Mutating a nanobody against a Rhodobacterales acyloxyacyl hydrolase

The starting design is a 126-residue nanobody that meets a patch of loops and strand residues on an acyloxyacyl hydrolase from Rhodobacterales. Structures and changes in binding are all predictions here, and nothing is measured.

Target sequence: MKRHLISLLACGLGLPGSALADSSVIGLTRDGTNRGSGIVAEYHWTGALAEGDRFTAGWATSVLADNNHNGFVGFGVSAEYQISGQNFIEASFMPGYYKEGDVDLGGHMHFRSTLGIGTNITDSAALSFAFSHISNGGLNDRNPGMDMVMLRLTRRY

Starting nanobody: QVQLVESGGGLVQAGDSLRLSCAASGRTDFIRMTAWFRQAPGKEREFVAAIGMLGDKTYYADSVRGRFTISKDNAKNTVNLRMNSLKSEDTAIYYCAASFRFHSKNPNDESTYKYWGQGTQVTVSS

Backbone model:
Amino acid sequence: MKRHLISLLACGLGLPGSALADSSVIGLTRDGTNRGSGIVAEYHWTGALAEGDRFTAGWATSVLADNNHNGFVGFGVSAEYQISGQNFIEASFMPGYYKEGDVDLGGHMHFRSTLGIGTNITDSAALSFAFSHISNGGLNDRNPGMDMVMLRLTRRY
Amino acid sequence: QVQLVESGGGLVQAGDSLRLSCAASGRTDFIRMTAWFRQAPGKEREFVAAIGMLGDKTYYADSVRGRFTISKDNAKNTVNLRMNSLKSEDTAIYYCAASFRFHSKNPNDESTYKYWGQGTQVTVSS
């Protein structure tokens, strides 16, 4: 798991210019409750669901692994709202699979919600800070959840 | 929501230089990309150059690379096209265009640009 997840992240990072994806994300995560730190990697198809002057919504996929040996892989929707040409709000909701390591969150089926704010630092790169929550949505009686902050670097194609 | 006005066109001799300016007004803080296109008589409109909002990404058509320079003046809200070593084949109406989205893969695609100016004539005589 851990080695295969790291390999998937490295392969994803090695192919961020895929003709299919509109952007990619690499980020650092911190789970203060369980003293965990991790890496997140995402691909986004921005605008595939909705496209306006200041708003896009599209599909996204994400993998996350932390140093407590937990993992998450998800596929869902993401949205971006431009406050201006430089600053934006981002949000996502990703159903997915939680692989328990040291932290038991109550089953495998989980949902990751993310809300962040960011800025374009170059014409093709953005930096954002986000809050994220992973929950099984009550699908299991045990649902402690996981809260994270993220520092995210986005490359736009 | 955005208005674009080109200026600086005119009649020049081959080998001369000319500077075009594109002034933007309205919701200019949402512009992510600005470009110049040109259309010669009897020809399809073609891409000339584009620049990102932050000015660090620039794009040029092969026919103008090395002779033309696109730049931004953020204080004046203008995008400038400096045209050096002008040739008779550079004769065209030059259009400024803007997009609220950044498209590094297809900066030359007209459909990327939602807002267009009226154009300014550049004529290069031999």
């Amino acid at each position: 798991m851990k080695r295969h997840l790291i390999s998937l992240l490295a392969c994803g990072l090695g192919l961020p210019g895929s003709a299919l994806a509109d952007s990619s994300v690499i980020g650092l995560t911190r789970d203060g409750t369980n003293r965990g730190s991790g890496i997140v990697a995402e691909y986004h198809w921005t605008g595939a669901l909705a496209e306006g002057d200041r708003f896009t919504a599209g599909w996204a996929t994400s993998v996350l692994a932390d140093n407590n040996h937990n993992g998450f892989v998800g596929f869902g929707v993401s949205a971006e709202y431009q406050i201006s040409g430089q600053n934006f709000i981002e949000a996502s909701f990703m159903p997915g699979y939680y692989k328990e390591g040291d932290v038991d969150l109550g089953g495998h089926m989980h949902f990751r919600s993310t809300l962040g704010i960011g800025t374009n630092i170059t014409d093709s790169a953005a930096l954002s800070f986000a809050f994220s929550h992973i929950s099984n949505g009550g699908l299991n009686d045990r649902n402690p959840g996981m809260d994270m902050v993220m520092l995210r670097l986005t490359r736009r194609y | 929501q955005v208005q674009l006005v080109e200026s600086g066109g005119g009649l020049v001799q081959a080998g001369d230089s000319l500077r075009l300016s594109c002034a933007a007004s309205g919701r200019t803080d949402f512009i992510r990309m600005t470009a110049w296109f040109r259309q010669a008589p009897g020809k399809e409109r073609e891409f000339v150059a584009a620049i990102g909002m932050l000015g660090d990404k620039t794009y040029y058509a092969d026919s103008v690379r090395g002779r033309f320079t696109i730049s931004k003046d953020n204080a004046k809200n203008t995008v400038n096209l400096r045209m050096n070593s002008l040739k008779s084949e550079d004769t065209a109406i030059y259009y400024c265009a803007a997009s609220f989205r950044f498209h590094s893969k297809n900066p030359n695609d007209e459909s990327t640009y939602k807002y267009w100016g009226q154009g300014t004539q550049v004529t290069v005589s031999s």

Numbering runs sequentially along each chain and follows no antibody scheme. The nanobody's CDR1 lies against target Arg54 and Ile83 to Gly85. CDR2 gathers around target Asp123, hydrogen bonding to it through the loop's backbone. CDR3 stretches from target Glu51 and Asp53 to the C-terminal Tyr157. Each design mutates the nanobody and is compared with the parent sequence, the best one so far.

Arginine 32 to aspartate in CDR1, with lysine 57 to alanine in CDR2, is predicted to bind far worse. In the parent, Arg32 rests on target Gly85 and hydrogen bonds to its backbone, while Lys57 lies against target Asp123. The mutant has no reliable docked arrangement, so its contacts cannot be read. Losing positive charge near that aspartate may contribute, but the mutations cannot be judged separately.

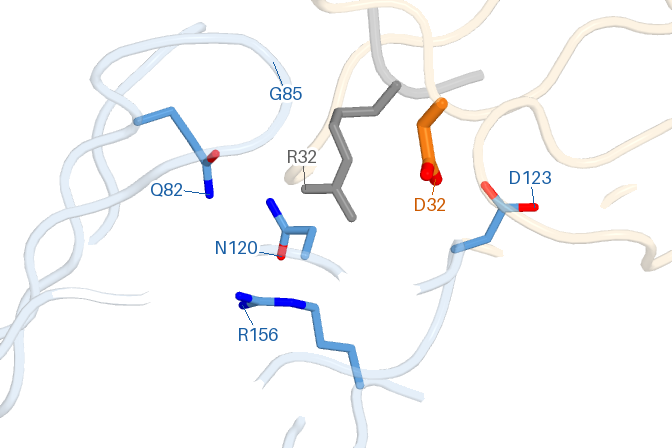
Arginine 32 to aspartate near target Gly85, Asp123 and Arg156, with the old side chain gray, the new one orange and target residues blue. Only one of the repeated predictions is pictured each time, with dashes for its possible hydrogen bonds; a bond that most other predictions lack is treated as absent in the text.

Phenylalanine 30 to leucine with lysine 57 to threonine gives a better predicted binder. Leu30 still touches target Arg54 and Ser84 but gives up Ile83, and Thr57 keeps the packing and backbone hydrogen bond with target Asp123. The smaller side chains may fit more comfortably, though the contacts offer no clear reason for the gain. This becomes the parent sequence.

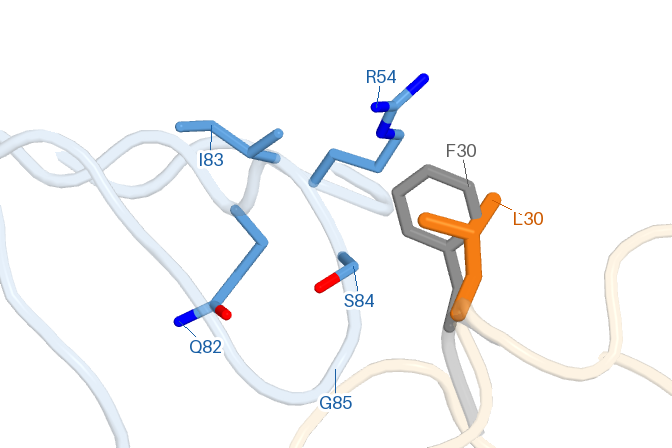
Phenylalanine 30 to leucine beside target Arg54, Ile83 and Ser84.

Serine 104 to arginine and lysine 105 to valine, both in CDR3, are together predicted to bind worse. Both positions still touch target Tyr157. However, Arg104 loses the serine's hydrogen bond to that residue's backbone and brings positive charge near target Arg155, while Val105 cannot keep the lysine's salt bridge to target Asp22. Either could be costly, and neither mutation is kept.

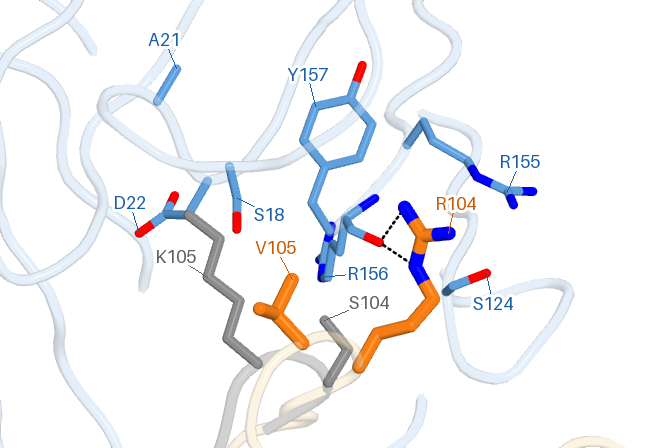
Serine 104 to arginine and lysine 105 to valine near target Asp22, Arg155 and Tyr157.

Arginine 32 to histidine with phenylalanine 100 to tyrosine makes a poorer predicted binder. His32 holds on to target Gly85 but lacks the arginine's hydrogen bond to the backbone of target Asp123, perhaps for want of reach. Tyr100 sits on target Asp53 as the phenylalanine does, with no new bond from its hydroxyl. The nanobody's Phe102 also moves from target Asp123 and Ser124 toward Thr56, Glu80 and Gln82. The parent stands.

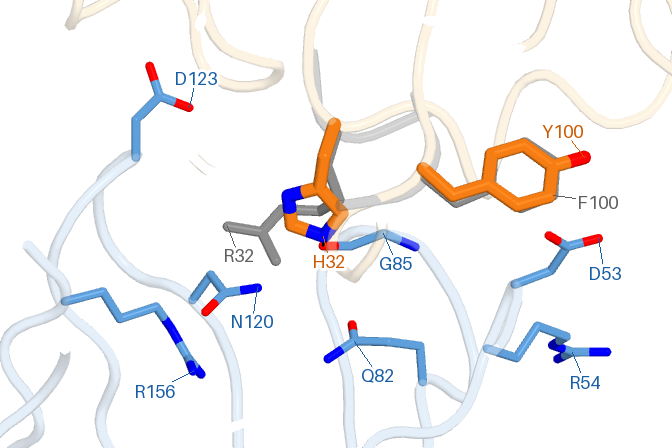
Arginine 32 to histidine and phenylalanine 100 to tyrosine, with target Asp53, Gly85 and Asp123.

With glycine 52 to leucine alone, the design is predicted to bind worse. The CDR2 glycine only grazes target Asp123, whereas leucine presses against it, and the nanobody's neighboring Met53 leaves target Gly85 and Gln86. A side chain here probably crowds the loop where it wraps the aspartate, so added contact need not be useful contact. Glycine stays.

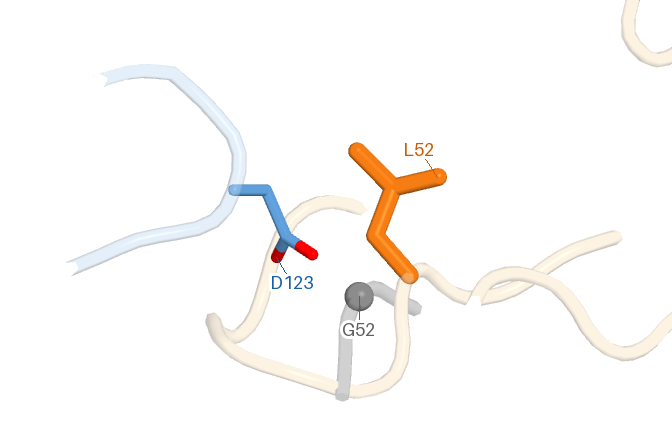
Glycine 52 to leucine next to target Asp123.

The design carrying glycine 55 to lysine and asparagine 106 to tyrosine is predicted to bind better. Lys55 preserves the backbone hydrogen bond to target Asp123 and adds packing on Thr122, and its charge may suit this acidic spot. Tyr106 reaches target Arg3, where the asparagine has no lasting partner. The nanobody's Thr57 gains a side-chain bond to target Asp123, although its Met53 again leaves target Gly85 and Gln86, so that loss is evidently tolerable. Both mutations enter the parent sequence, with the credit undivided.

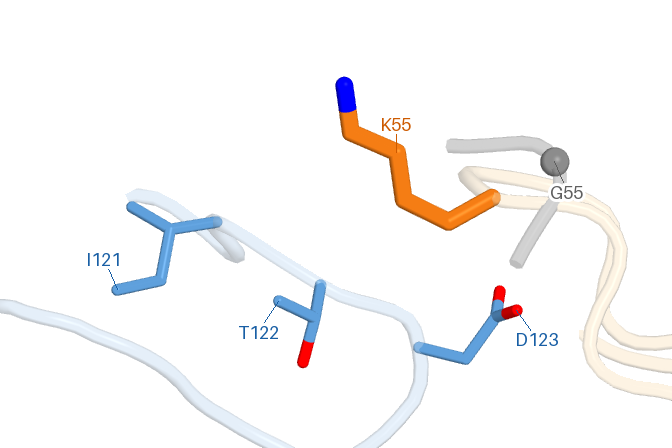
Glycine 55 to lysine beside target Thr122 and Asp123.

Arginine 32 to glutamine plus tyrosine 106 to glycine yields a much poorer predicted binder. Arg32 spans target Gly85, Asn120 and the backbone of Asp123, and glutamine trades all this for a hydrogen bond to target Gln82. Gly106 loses the contact with target Arg3 and may loosen CDR3, whose Lys105 slips off target Tyr157. The design is dropped.

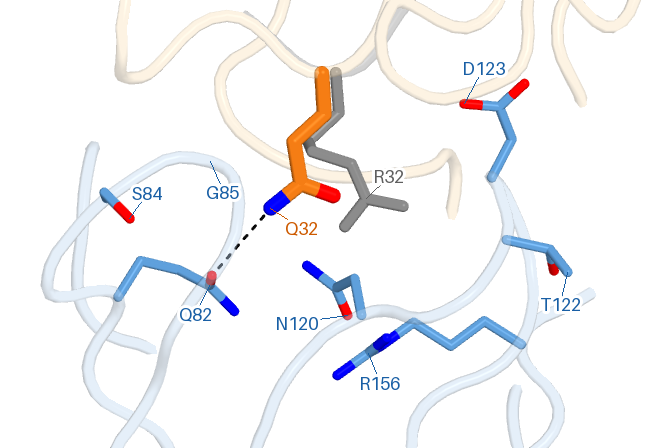
Arginine 32 to glutamine among target Gln82, Gly85, Asn120 and Asp123.

Phenylalanine 100 to histidine with arginine 101 to asparagine is also predicted to bind far worse. His100 stays on target Asp53 and adds a hydrogen bond to it. Arg101, though, forms salt bridges with target Asp22 and Glu51 and contacts Thr46, while Asn101 manages only a hydrogen bond to Glu51. Removing a long cation from an acidic patch is the likelier cause, although it is not tested alone. The parent is unchanged.

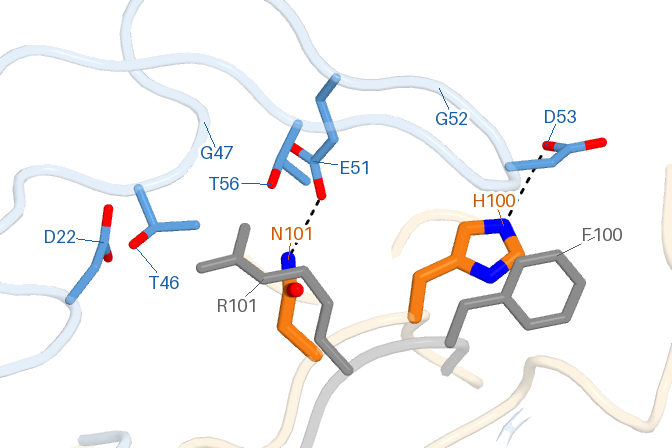
Phenylalanine 100 to histidine and arginine 101 to asparagine near target Asp22, Thr46, Glu51 and Asp53.

Lysine 105 to arginine, by itself, produces a better predicted binder. In this parent the lysine simply leans on target Tyr157. Arginine retains that contact, packs on target Leu20 and hydrogen bonds to the backbone of Ala21, while its own backbone pairs with that of Tyr157. The charge is the same, so the gain probably comes from the longer reach and the flat, donor-rich guanidinium group. Arg105 is carried forward.

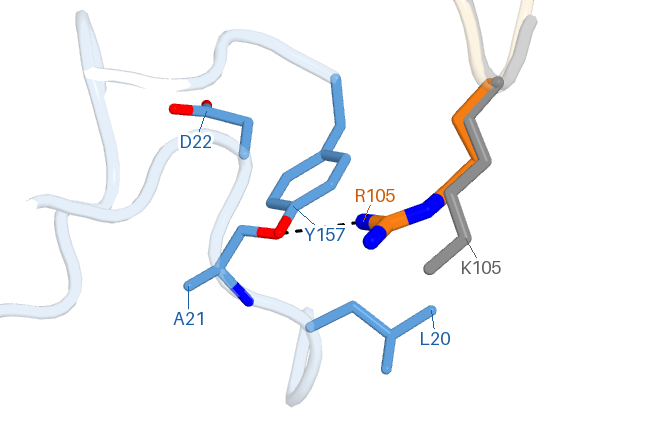
Lysine 105 to arginine with target Leu20, Ala21 and Tyr157.

Arginine 27 to aspartate in CDR1 and histidine 103 to serine in CDR3 give a design that is predicted to bind better. Position 27 is a trade: it escapes repulsion from target Arg54, but exchanges a salt bridge to target Asp53 for a like-charge approach. The nanobody's Lys114 now forms a salt bridge with that aspartate. Ser103 hydrogen bonds to the backbone of target Tyr157, which histidine scarcely reaches. Either mutation could carry the gain, and both join the parent sequence.

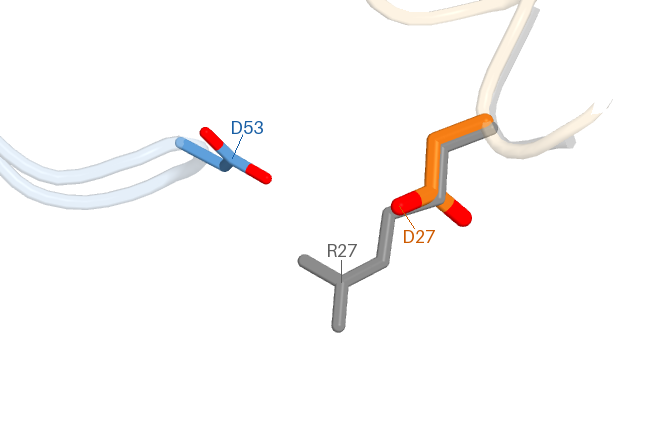
Arginine 27 to aspartate near target Asp53.

Leucine 54 to glutamate with phenylalanine 100 to leucine is a poorer predicted binder. The nanobody's Glu54 finds a hydrogen bond to target Gln86 but loses the leucine's packing on Asn120, and it puts a carboxylate against target Asp123, which may be unfavorable. Leu100 still touches target Asp53, though without a broad aromatic face. Neither is adopted.

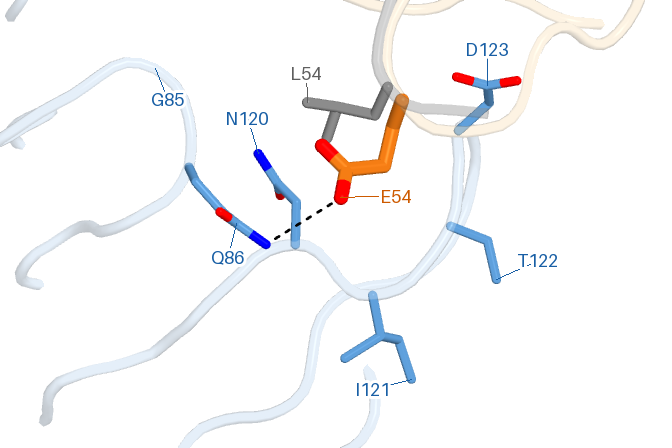
Leucine 54 to glutamate among target Gln86, Asn120, Thr122 and Asp123.

For leucine 30 to lysine combined with lysine 55 to glutamate, binding is predicted to be far worse. Lys30 loses the leucine's contact with target Asp53 and sits close to the positive target Arg54. Glu55 keeps its backbone bond to target Asp123 but sets acid beside acid. Repulsion at either site, or both, is a plausible explanation, and the parent stays.

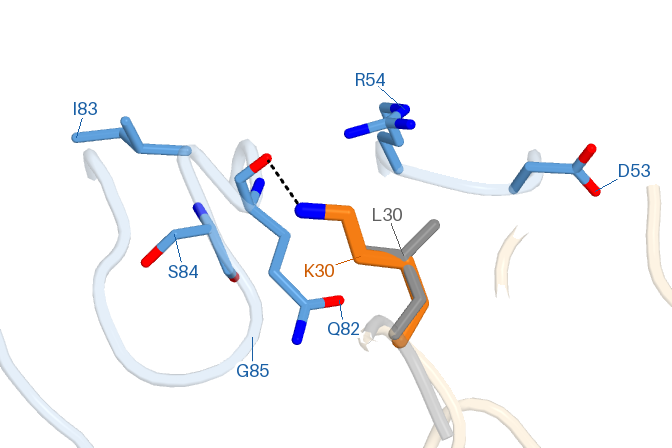
Leucine 30 to lysine beside target Asp53, Arg54 and Ser84.

Phenylalanine 102 to tyrosine leaves predicted binding about the same. Either ring lies on target Asp123 and Ser124, and the hydroxyl finds no hydrogen-bond partner on the target. It seems to be tolerated without being useful, so the parent keeps phenylalanine.

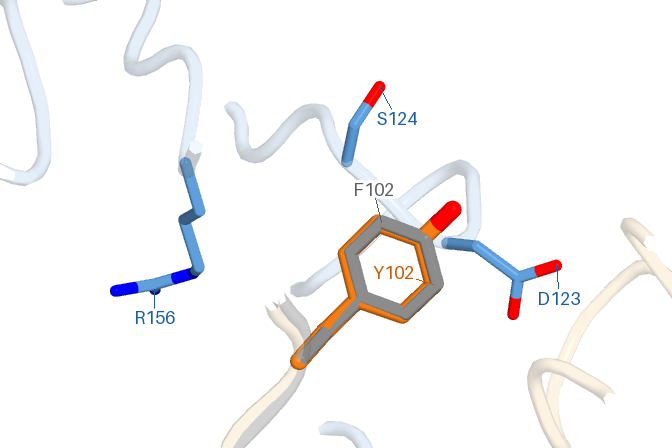
Phenylalanine 102 to tyrosine against target Asp123 and Ser124.

Leucine 30 to glutamine together with leucine 54 to arginine is predicted to bind much worse. Gln30 hydrogen bonds to the backbone of target Ser84 but gives up packing on it and on Asp53. The new arginine spreads over target Gln86 and Asn120 to Asp123, bonding to Gly85 and Gln86. Meanwhile the nanobody's Arg32 loses target Asn120 and the Asp123 backbone, so the two arginines may be competing for space. Both leucines are retained.

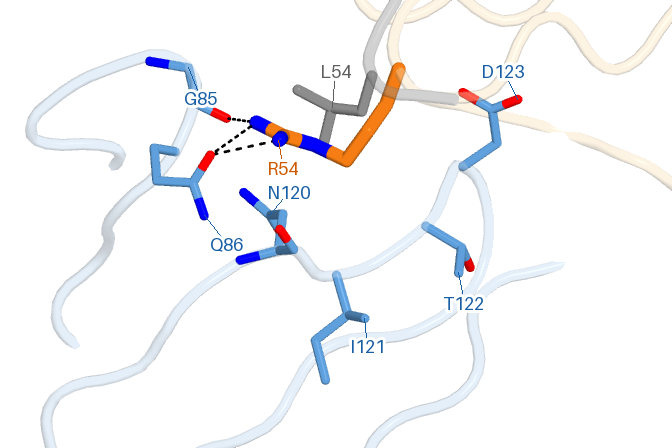
Leucine 54 to arginine with target Gly85, Gln86, Asn120 and Asp123.

A far poorer predicted binder results from leucine 54 to proline with phenylalanine 102 to leucine. Proline has no backbone NH to donate, and the position loses its hydrogen bond to target Asp123 along with its packing on Asn120 and Thr122. Leu102 abandons target Asp123 and Ser124 for Arg156. Both mutations appear to loosen the hold on the same target loop, and the design is set aside.

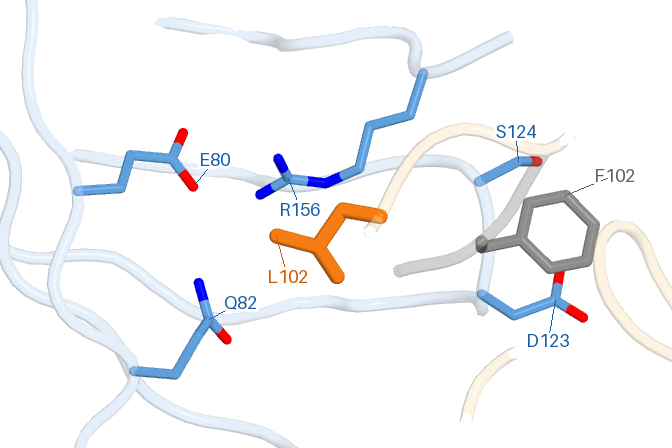
Phenylalanine 102 to leucine near target Asp123, Ser124 and Arg156.

Leucine 30 to phenylalanine, a reversion, paired with glycine 52 to arginine is predicted to bind far worse. Phe30 leaves target Asp53 and extends to Gln82 and Gly85, Arg52 pushes against target Asp123, and the whole nanobody shifts. Its Asp29 loses the backbone pairing with target Gly85. This fits crowding at position 52, even with a complementary charge, though the phenylalanine may contribute. The parent is kept.

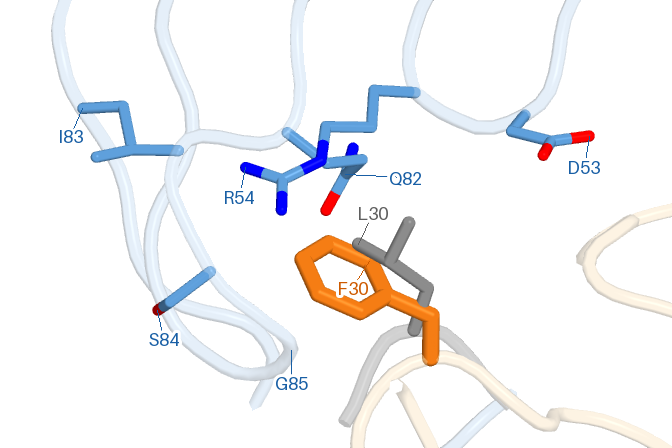
Leucine 30 to phenylalanine among target Asp53, Arg54, Gln82, Ser84 and Gly85.

Phenylalanine 100 to isoleucine with tyrosine 115 to glutamine is predicted to bind worse. Ile100 only brushes the surface around target Asp53, and Gln115 loses the tyrosine's hydrogen bond to it. The nanobody's Leu30 also comes off that aspartate. Weaker enclosure of target Asp53 probably explains the decline, and neither mutation is kept.

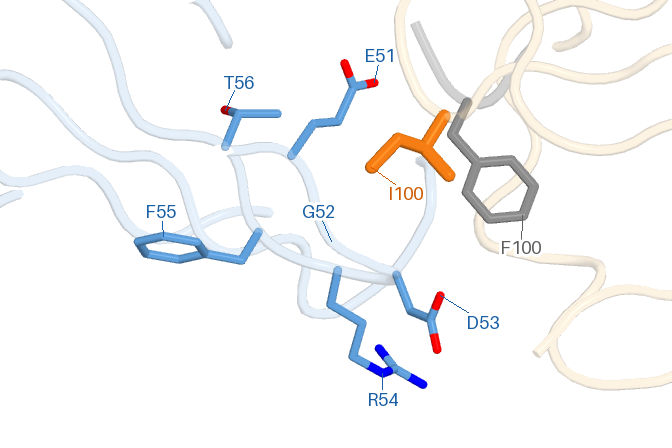
Phenylalanine 100 to isoleucine near target Glu51, Asp53 and Thr56.

The best design overall is the parent sequence that carries Asp27, Leu30, Lys55, Thr57, Ser103, Arg105 and Tyr106. It is predicted to bind far better than the starting design, and its interface is modelled with confidence.

Final nanobody: QVQLVESGGGLVQAGDSLRLSCAASGDTDLIRMTAWFRQAPGKEREFVAAIGMLKDTTYYADSVRGRFTISKDNAKNTVNLRMNSLKSEDTAIYYCAASFRFSSRYPNDESTYKYWGQGTQVTVSS

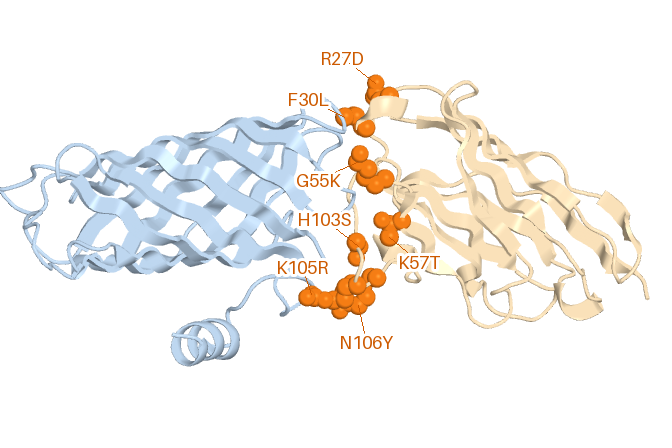
The final complex, with the target pale blue, the nanobody pale orange and side chains that differ from the start as orange spheres.

Against this target, the predictions favor a CDR2 whose backbone, from Met53 to Thr57, cradles target Asp123. That goes with glycine at nanobody position 52, leucine at 54, lysine at 55 and threonine at 57, supported by an aromatic ring at 102. In CDR1 they favor a compact hydrophobic Leu30 against target Arg54 and Ser84, and a long Arg32 linking target Gly85, Asn120 and Asp123.

In CDR3 the predictions favor Arg101 facing target Glu51, with Phe100, Lys114 and Tyr115 around target Asp53. Small serines at 103 and 104 bond to the backbone of target Tyr157, and Arg105 ties that residue to target Leu20 and Ala21.

They disfavor bulk at nanobody position 52, proline or charge at 54, shorter replacements for Arg32 or Arg101, and like charges placed beside target Asp123, Arg54 or Arg155. The benefit of Arg105, the cost of Leu52 and the neutrality of Tyr102 rest on single mutations, while the other preferences are inferred from contacts and paired changes.